Design review of a minibinder against an Lrp/AsnC domain protein

The target is the Lrp/AsnC ligand binding domain-containing protein from Nitrosopumilus sp.

Target sequence: MIGSFVLLNCKKNREKEVMMQLKKIPEIKEIQCLTGPYDILIKVESPTIEELNETITWKIRKISDVRTTYTLKINEEATDCKDDN

Starting binder sequence: SLNKINIEANVDVDEEFIKEIREAVRKVEKEEGVKIRVTVRRTKKGKTIIRIKEGKNTLILRFRGKTISIEMSDFSLMFSIFSAVLHVILSHQ

Predicted starting complex, target first:
Amino acid sequence: MIGSFVLLNCKKNREKEVMMQLKKIPEIKEIQCLTGPYDILIKVESPTIEELNETITWKIRKISDVRTTYTLKINEEATDCKDDN
Amino acid sequence: SLNKINIEANVDVDEEFIKEIREAVRKVEKEEGVKIRVTVRRTKKGKTIIRIKEGKNTLILRFRGKTISIEMSDFSLMFSIFSAVLHVILSHQ
């Protein structure tokens, strides 16, 4: 499974409607309301990067009250260098 | 297992930034009714590591200059903590 976090801005006073639509999308595993420069943070999971990008493009951005999105990719890399001593 | 995320952000990790992180975490602590420990450490090379723990669950921030490496437990409370911390990080851009 490949995942990303997506930050969303919504049309003014439409956050609740966006939340309801997001809950219908099975690829979305977590949803959190935010304050500040973004309105919603979600976690999206898919088997491939292609399917992940299709979910963002065709399911999330297609919600009419979603103005902008910003995607943060989750890195599945196994090991870091040991330089944090 | 831990989720690993890299964010391109060059944040000046000073006392004010650390204070804002602690305040954001404390707000989640109060809202969720849990105890959350925040520790801040600098490596020998001067890089900052912030560890945020609730029980067995952890969120680790490694400030590497132009990037922030984030590791976190796959647990719903960690998502709330991550959201609060990310807000602080993005506010300092």

All structures and binding effects described here are computed predictions that only experiments could confirm.

The first design makes two swaps in the binder's first strand, K4→T and I5→L, and computed binding stays about level. Binder T4 keeps the backbone hydrogen bond to target N75 but loses the lysine's contact with A78. The leucine reaches beyond target F5 to L72 and I74, while some contacts with D84 and N85 in the target's tail disappear. The starting binder remains the parent sequence, on which the next design is built.

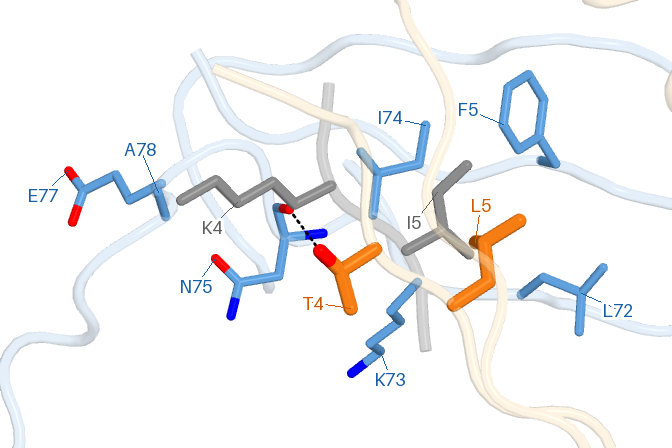
K4→T and I5→L, with old side chains in gray, new ones in orange, and target residues including F5, L72, I74, N75 and A78 in blue. These views use one predicted model apiece and draw its polar contacts as dashes; only those that persist from model to model count as bonds in the text.

K44→L, in a binder loop, makes little difference to computed binding and is not kept. The lysine rests against target N85, whereas the leucine finds no lasting partner, so that contact appears dispensable.

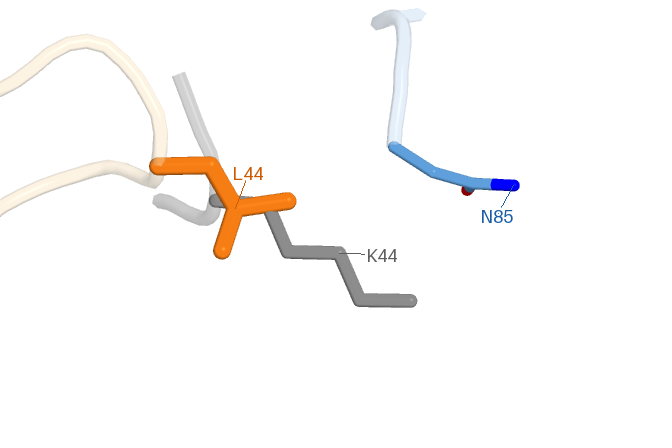
K44→L beside target N85.

With F79→D in the binder's second helix, computed binding goes down. The phenylalanine lies across target strand residues F5, E30, Q32, L41 and I42, while the aspartate design cannot be placed reliably on the target. A short, charged side chain probably suits neither the hydrophobic surface nor the nearby acidic E30. The parent sequence keeps F79.

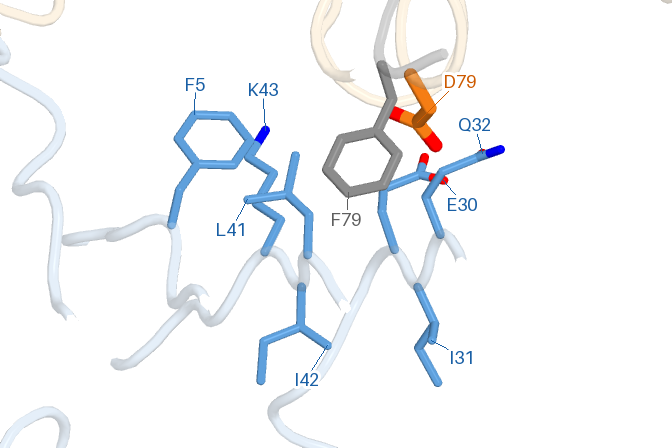
F79→D laid onto the parent's pose, with target residues including F5, E30, Q32, L41 and I42.

Back in the binder loop, K44→R leaves computed binding essentially unchanged. Arginine preserves the positive charge but not the contact with target N85. The binder shifts, bringing its F79 against target K43 and drawing its R41, T43 and I49 out of contact with target D84. The swap is set aside.

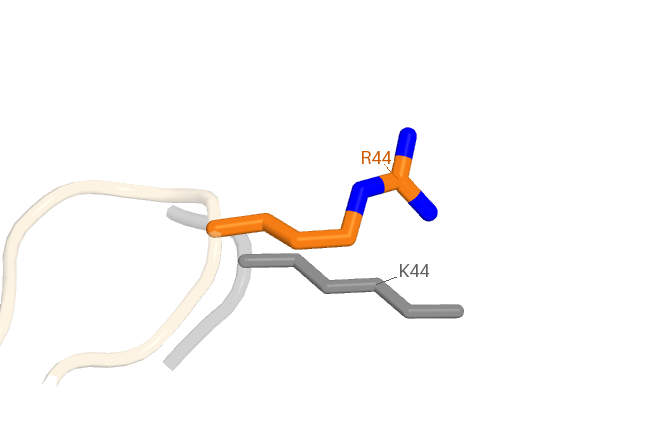
K44→R, with the old binder laid onto the new pose and no target residue near enough to draw.

Pairing S80→T with L90→Y in the second helix gives about the same computed binding. Binder S80 hydrogen-bonds to target Q32, which the threonine only grazes. The tyrosine extends the leucine's contact with target Y38 to L7 and P37, and the binder repositions, loosening its hold on target D84 and N85. Gains and losses may cancel, and neither swap is kept.

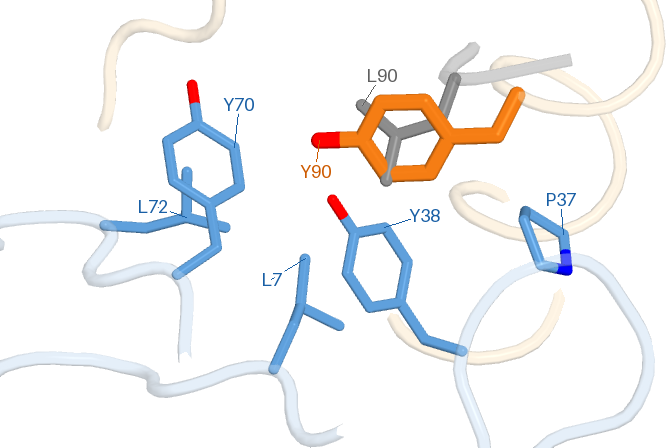
L90→Y among target L7, P37, Y38, Y70 and L72.

Computed binding goes up with K4→Y in the first strand. The backbone hydrogen bond to target N75 persists, and where the lysine leans only on target A78, the tyrosine lies along N75, E76, E77 and A78. New hydrogen bonds join binder N6 to target T79 and binder R64 to the backbone of target D80. A broad ring plausibly supports this loop better than lysine or threonine does. Y4 enters the parent sequence.

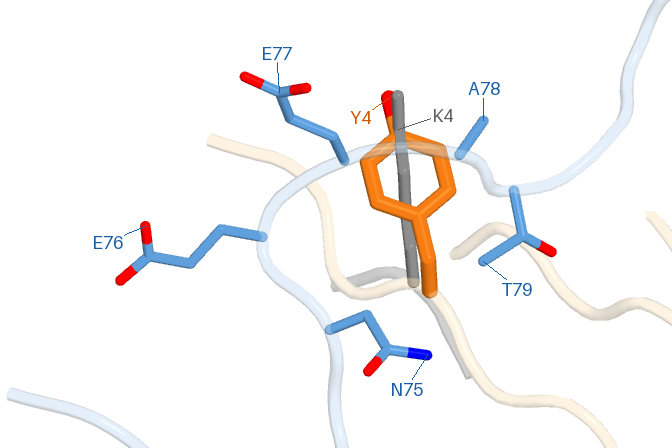
K4→Y alongside target N75, E76, E77, A78 and T79.

One position earlier, N3→H has no clear effect on computed binding. The side chain moves from target I74 to F5. Elsewhere, hydrogen bonds form to target T35, but binder D74 loses its salt bridge with target K43 and approaches the similarly charged E30. The exchange looks roughly even, and the parent sequence retains N3.

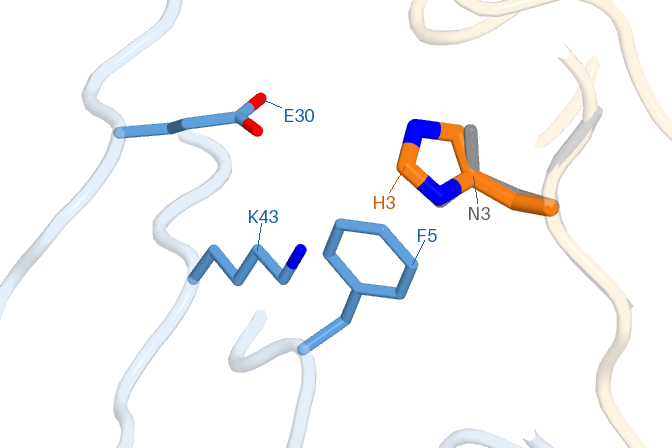
N3→H near target F5, E30 and K43, with the old binder laid onto the new pose.

T43→L, in the binder's second strand, sends computed binding down and is dropped. The threonine sits against target D84 and N85, and the leucine holds neither. Binder R41 also loses its hydrogen bond to the target D84 backbone, while binder Y4 and N6 let go of target A78 and T79, respectively. Since earlier designs shed some D84 contacts without penalty, the cost may come from this wider loosening of the polar tail.

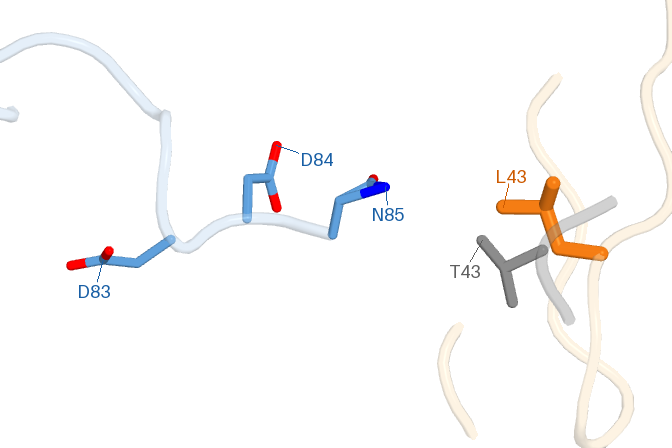
T43→L next to target D83, D84 and N85.

Computed binding holds steady with I49→Y in the third strand. The isoleucine rests on target D84, but the larger tyrosine hardly meets it. Binder R41 and R62 lose their polar links to that aspartate, and binder K44 loses a backbone hydrogen bond to target N85. The contacts do not explain why this costs so little when T43→L does harm. The parent sequence is unchanged.

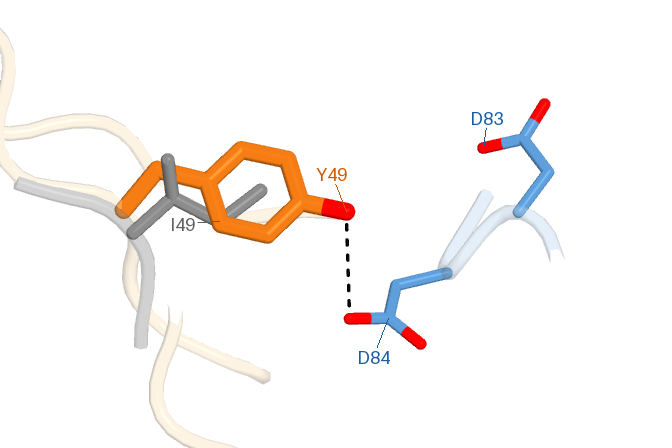
I49→Y near target D83 and D84.

The next design combines S83→A and H87→S in the second helix, and computed binding goes up sharply. Binder position 83 trades contact with target L41 for Q32. Binder S87 keeps the histidine's hydrogen bond to the target T35 backbone, without the ring's packing against T35 and G36, and binder L90 now reaches target P37. Compact side chains may let the helix seat better, although neither swap can be credited separately. Both join the parent sequence.

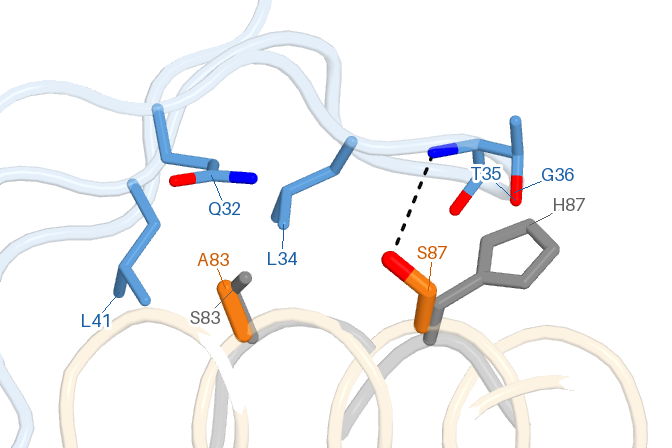
S83→A and H87→S facing target Q32, L34, T35, G36 and L41.

When I5→F in the first strand is paired with L86→Y in the second helix, computed binding goes down. The new phenylalanine still meets target F5 but gives up L72 and I74, and the tyrosine leaves target L41 and L72 for L7. Binder F82 also parts from target F5, as does binder L90 from target L7. One or both rings may be too bulky for this hydrophobic patch, and neither is carried forward.

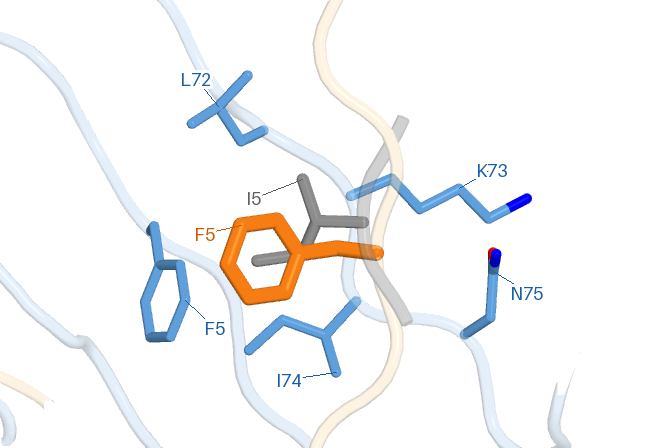
I5→F with target F5, L72, K73, I74 and N75.

A83→W drives computed binding far down. Binder A83 tucks against target Q32, but the tryptophan design yields no dependable model of the complex. The likely reason is that so large a ring has no room between the helix and the target's strands. The parent sequence keeps its alanine.

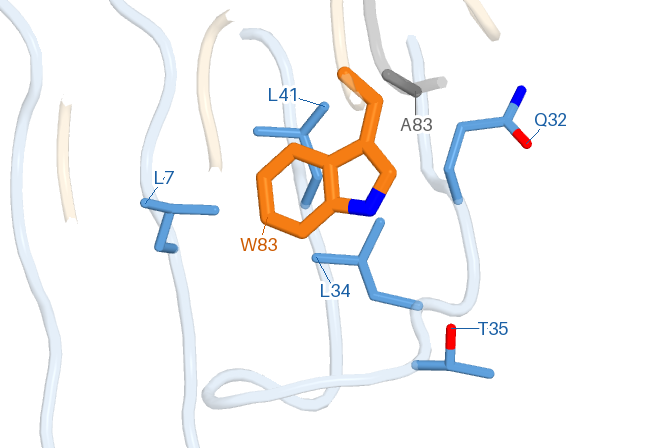
A83→W with target L7, Q32, L34, T35 and L41.

After R37→K in the second strand, computed binding is much as before. Neither side chain makes a persistent contact with the target, so exchanging one positive residue for another probably matters little. Binder Y4 slips off target E76 at no evident cost, and the swap is not adopted.

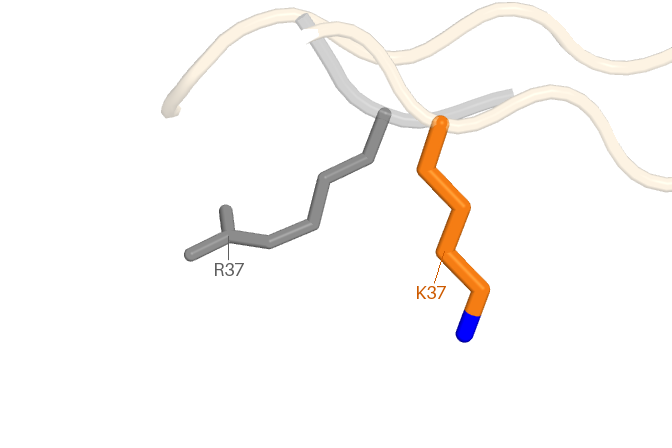
R37→K, with no target residue close enough to show.

L2→K, near the start of the first strand, leaves computed binding flat. The leucine only skims target N75, E76 and E77, while the lysine design makes a backbone-to-backbone hydrogen bond with E77. That extra pairing brings no apparent benefit, so L2 stays in the parent sequence.

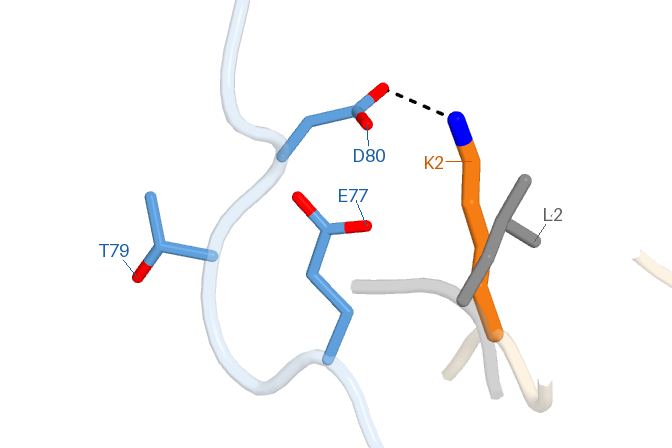
L2→K near target E77, T79 and D80.

With A83→F, computed binding goes down steeply. The ring keeps the alanine's contact with target Q32 and adds L34, but binder F79 loses target I31 and I42, and binder F82 loses target L41. Together with the tryptophan result, this suggests that bulk at position 83 props the helix away from the target. The swap is discarded.

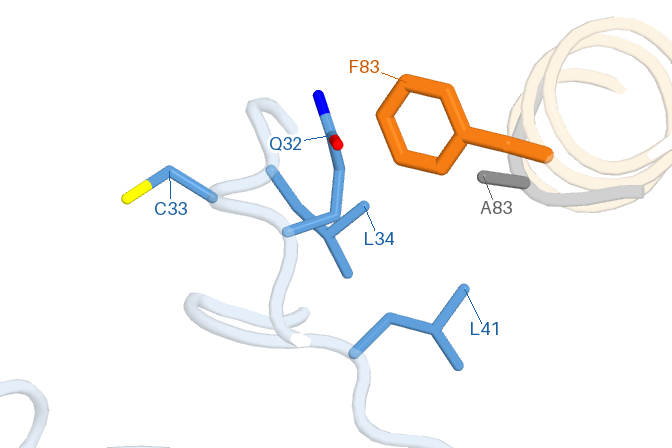
A83→F among target Q32, C33, L34 and L41.

F75→N, in the loop before the second helix, takes computed binding up by a large margin. The phenylalanine contacts target F5 and I74, whereas the asparagine just brushes target E30. Around it, binder S76 gains a hydrogen bond to that glutamate, binder N6 regains target T79, and binder I7 settles on target L72, while binder I5 leaves target L72 and I74. The asparagine's own contact hardly explains the gain, but removing the ring may let its neighbours fit better. This design becomes the parent sequence.

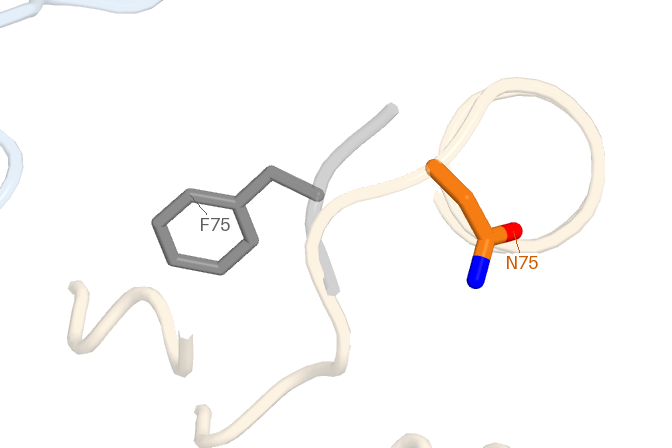
F75→N, with the old binder laid onto the new pose and no target residue within drawing range.

R62→V in the fourth strand produces no appreciable change in computed binding and is not kept. The arginine forms a salt bridge with target D84 but also lies against the positively charged target K82. Valine engages neither, and nearby binder contacts with target D84 and N85 lapse. Relief of charge repulsion may offset these losses.

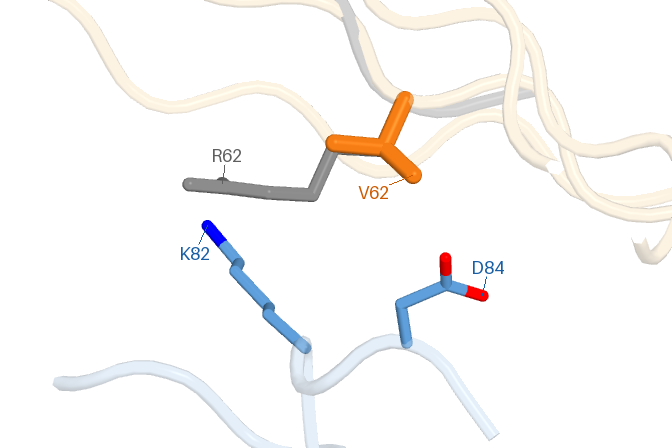
R62→V beside target K82 and D84.

The best design overall carries K4→Y, F75→N, S83→A and H87→S. Its computed binding is far above that of the starting binder, and its interface is predicted with confidence.

Best binder sequence: SLNYINIEANVDVDEEFIKEIREAVRKVEKEEGVKIRVTVRRTKKGKTIIRIKEGKNTLILRFRGKTISIEMSDNSLMFSIFAAVLSVILSHQ

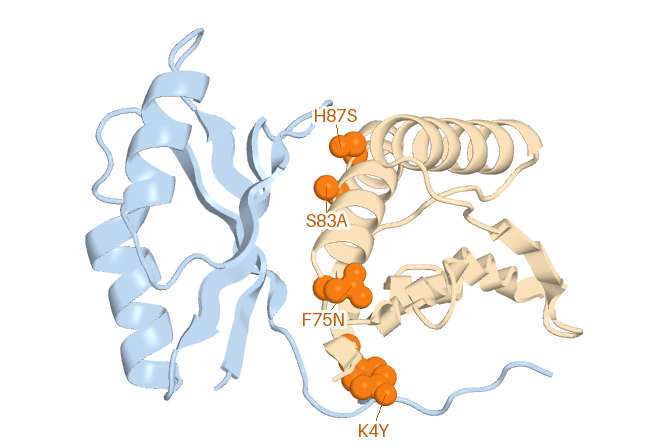
The whole final complex, with the target in pale blue, the binder in pale orange and side chains that differ from the start as orange spheres.

The predictions favor a binder helix that lays hydrophobic side chains across the target's strands. Binder F79 covers the patch around target F5, I31, L41 and I42, and aspartate is a poor substitute. Binder F82 and L86 share target L41, and binder L90 meets target L7, P37 and Y38. Between these larger residues, the favored pair is small: alanine at binder position 83 facing target Q32, and serine at 87 hydrogen-bonding to the target T35 backbone. Just before the helix, asparagine is preferred to phenylalanine at binder position 75, with the neighbouring S76 bonding to target E30.

On the binder's first strand, the predictions favor a tyrosine at position 4 lying along target N75 to A78, with aliphatic residues at 5 and 7 against target F5 and L72. The target's acidic tail is met by basic binder residues and the small, polar T43. Threonine is preferred to leucine there, while binder positions 44, 49 and 62 tolerate the swaps tried. The changes to avoid, as far as computed binding goes, are large aromatics at binder position 83 above all, followed by aspartate at 79, leucine at 43 and the pairing of aromatic rings at 5 and 86.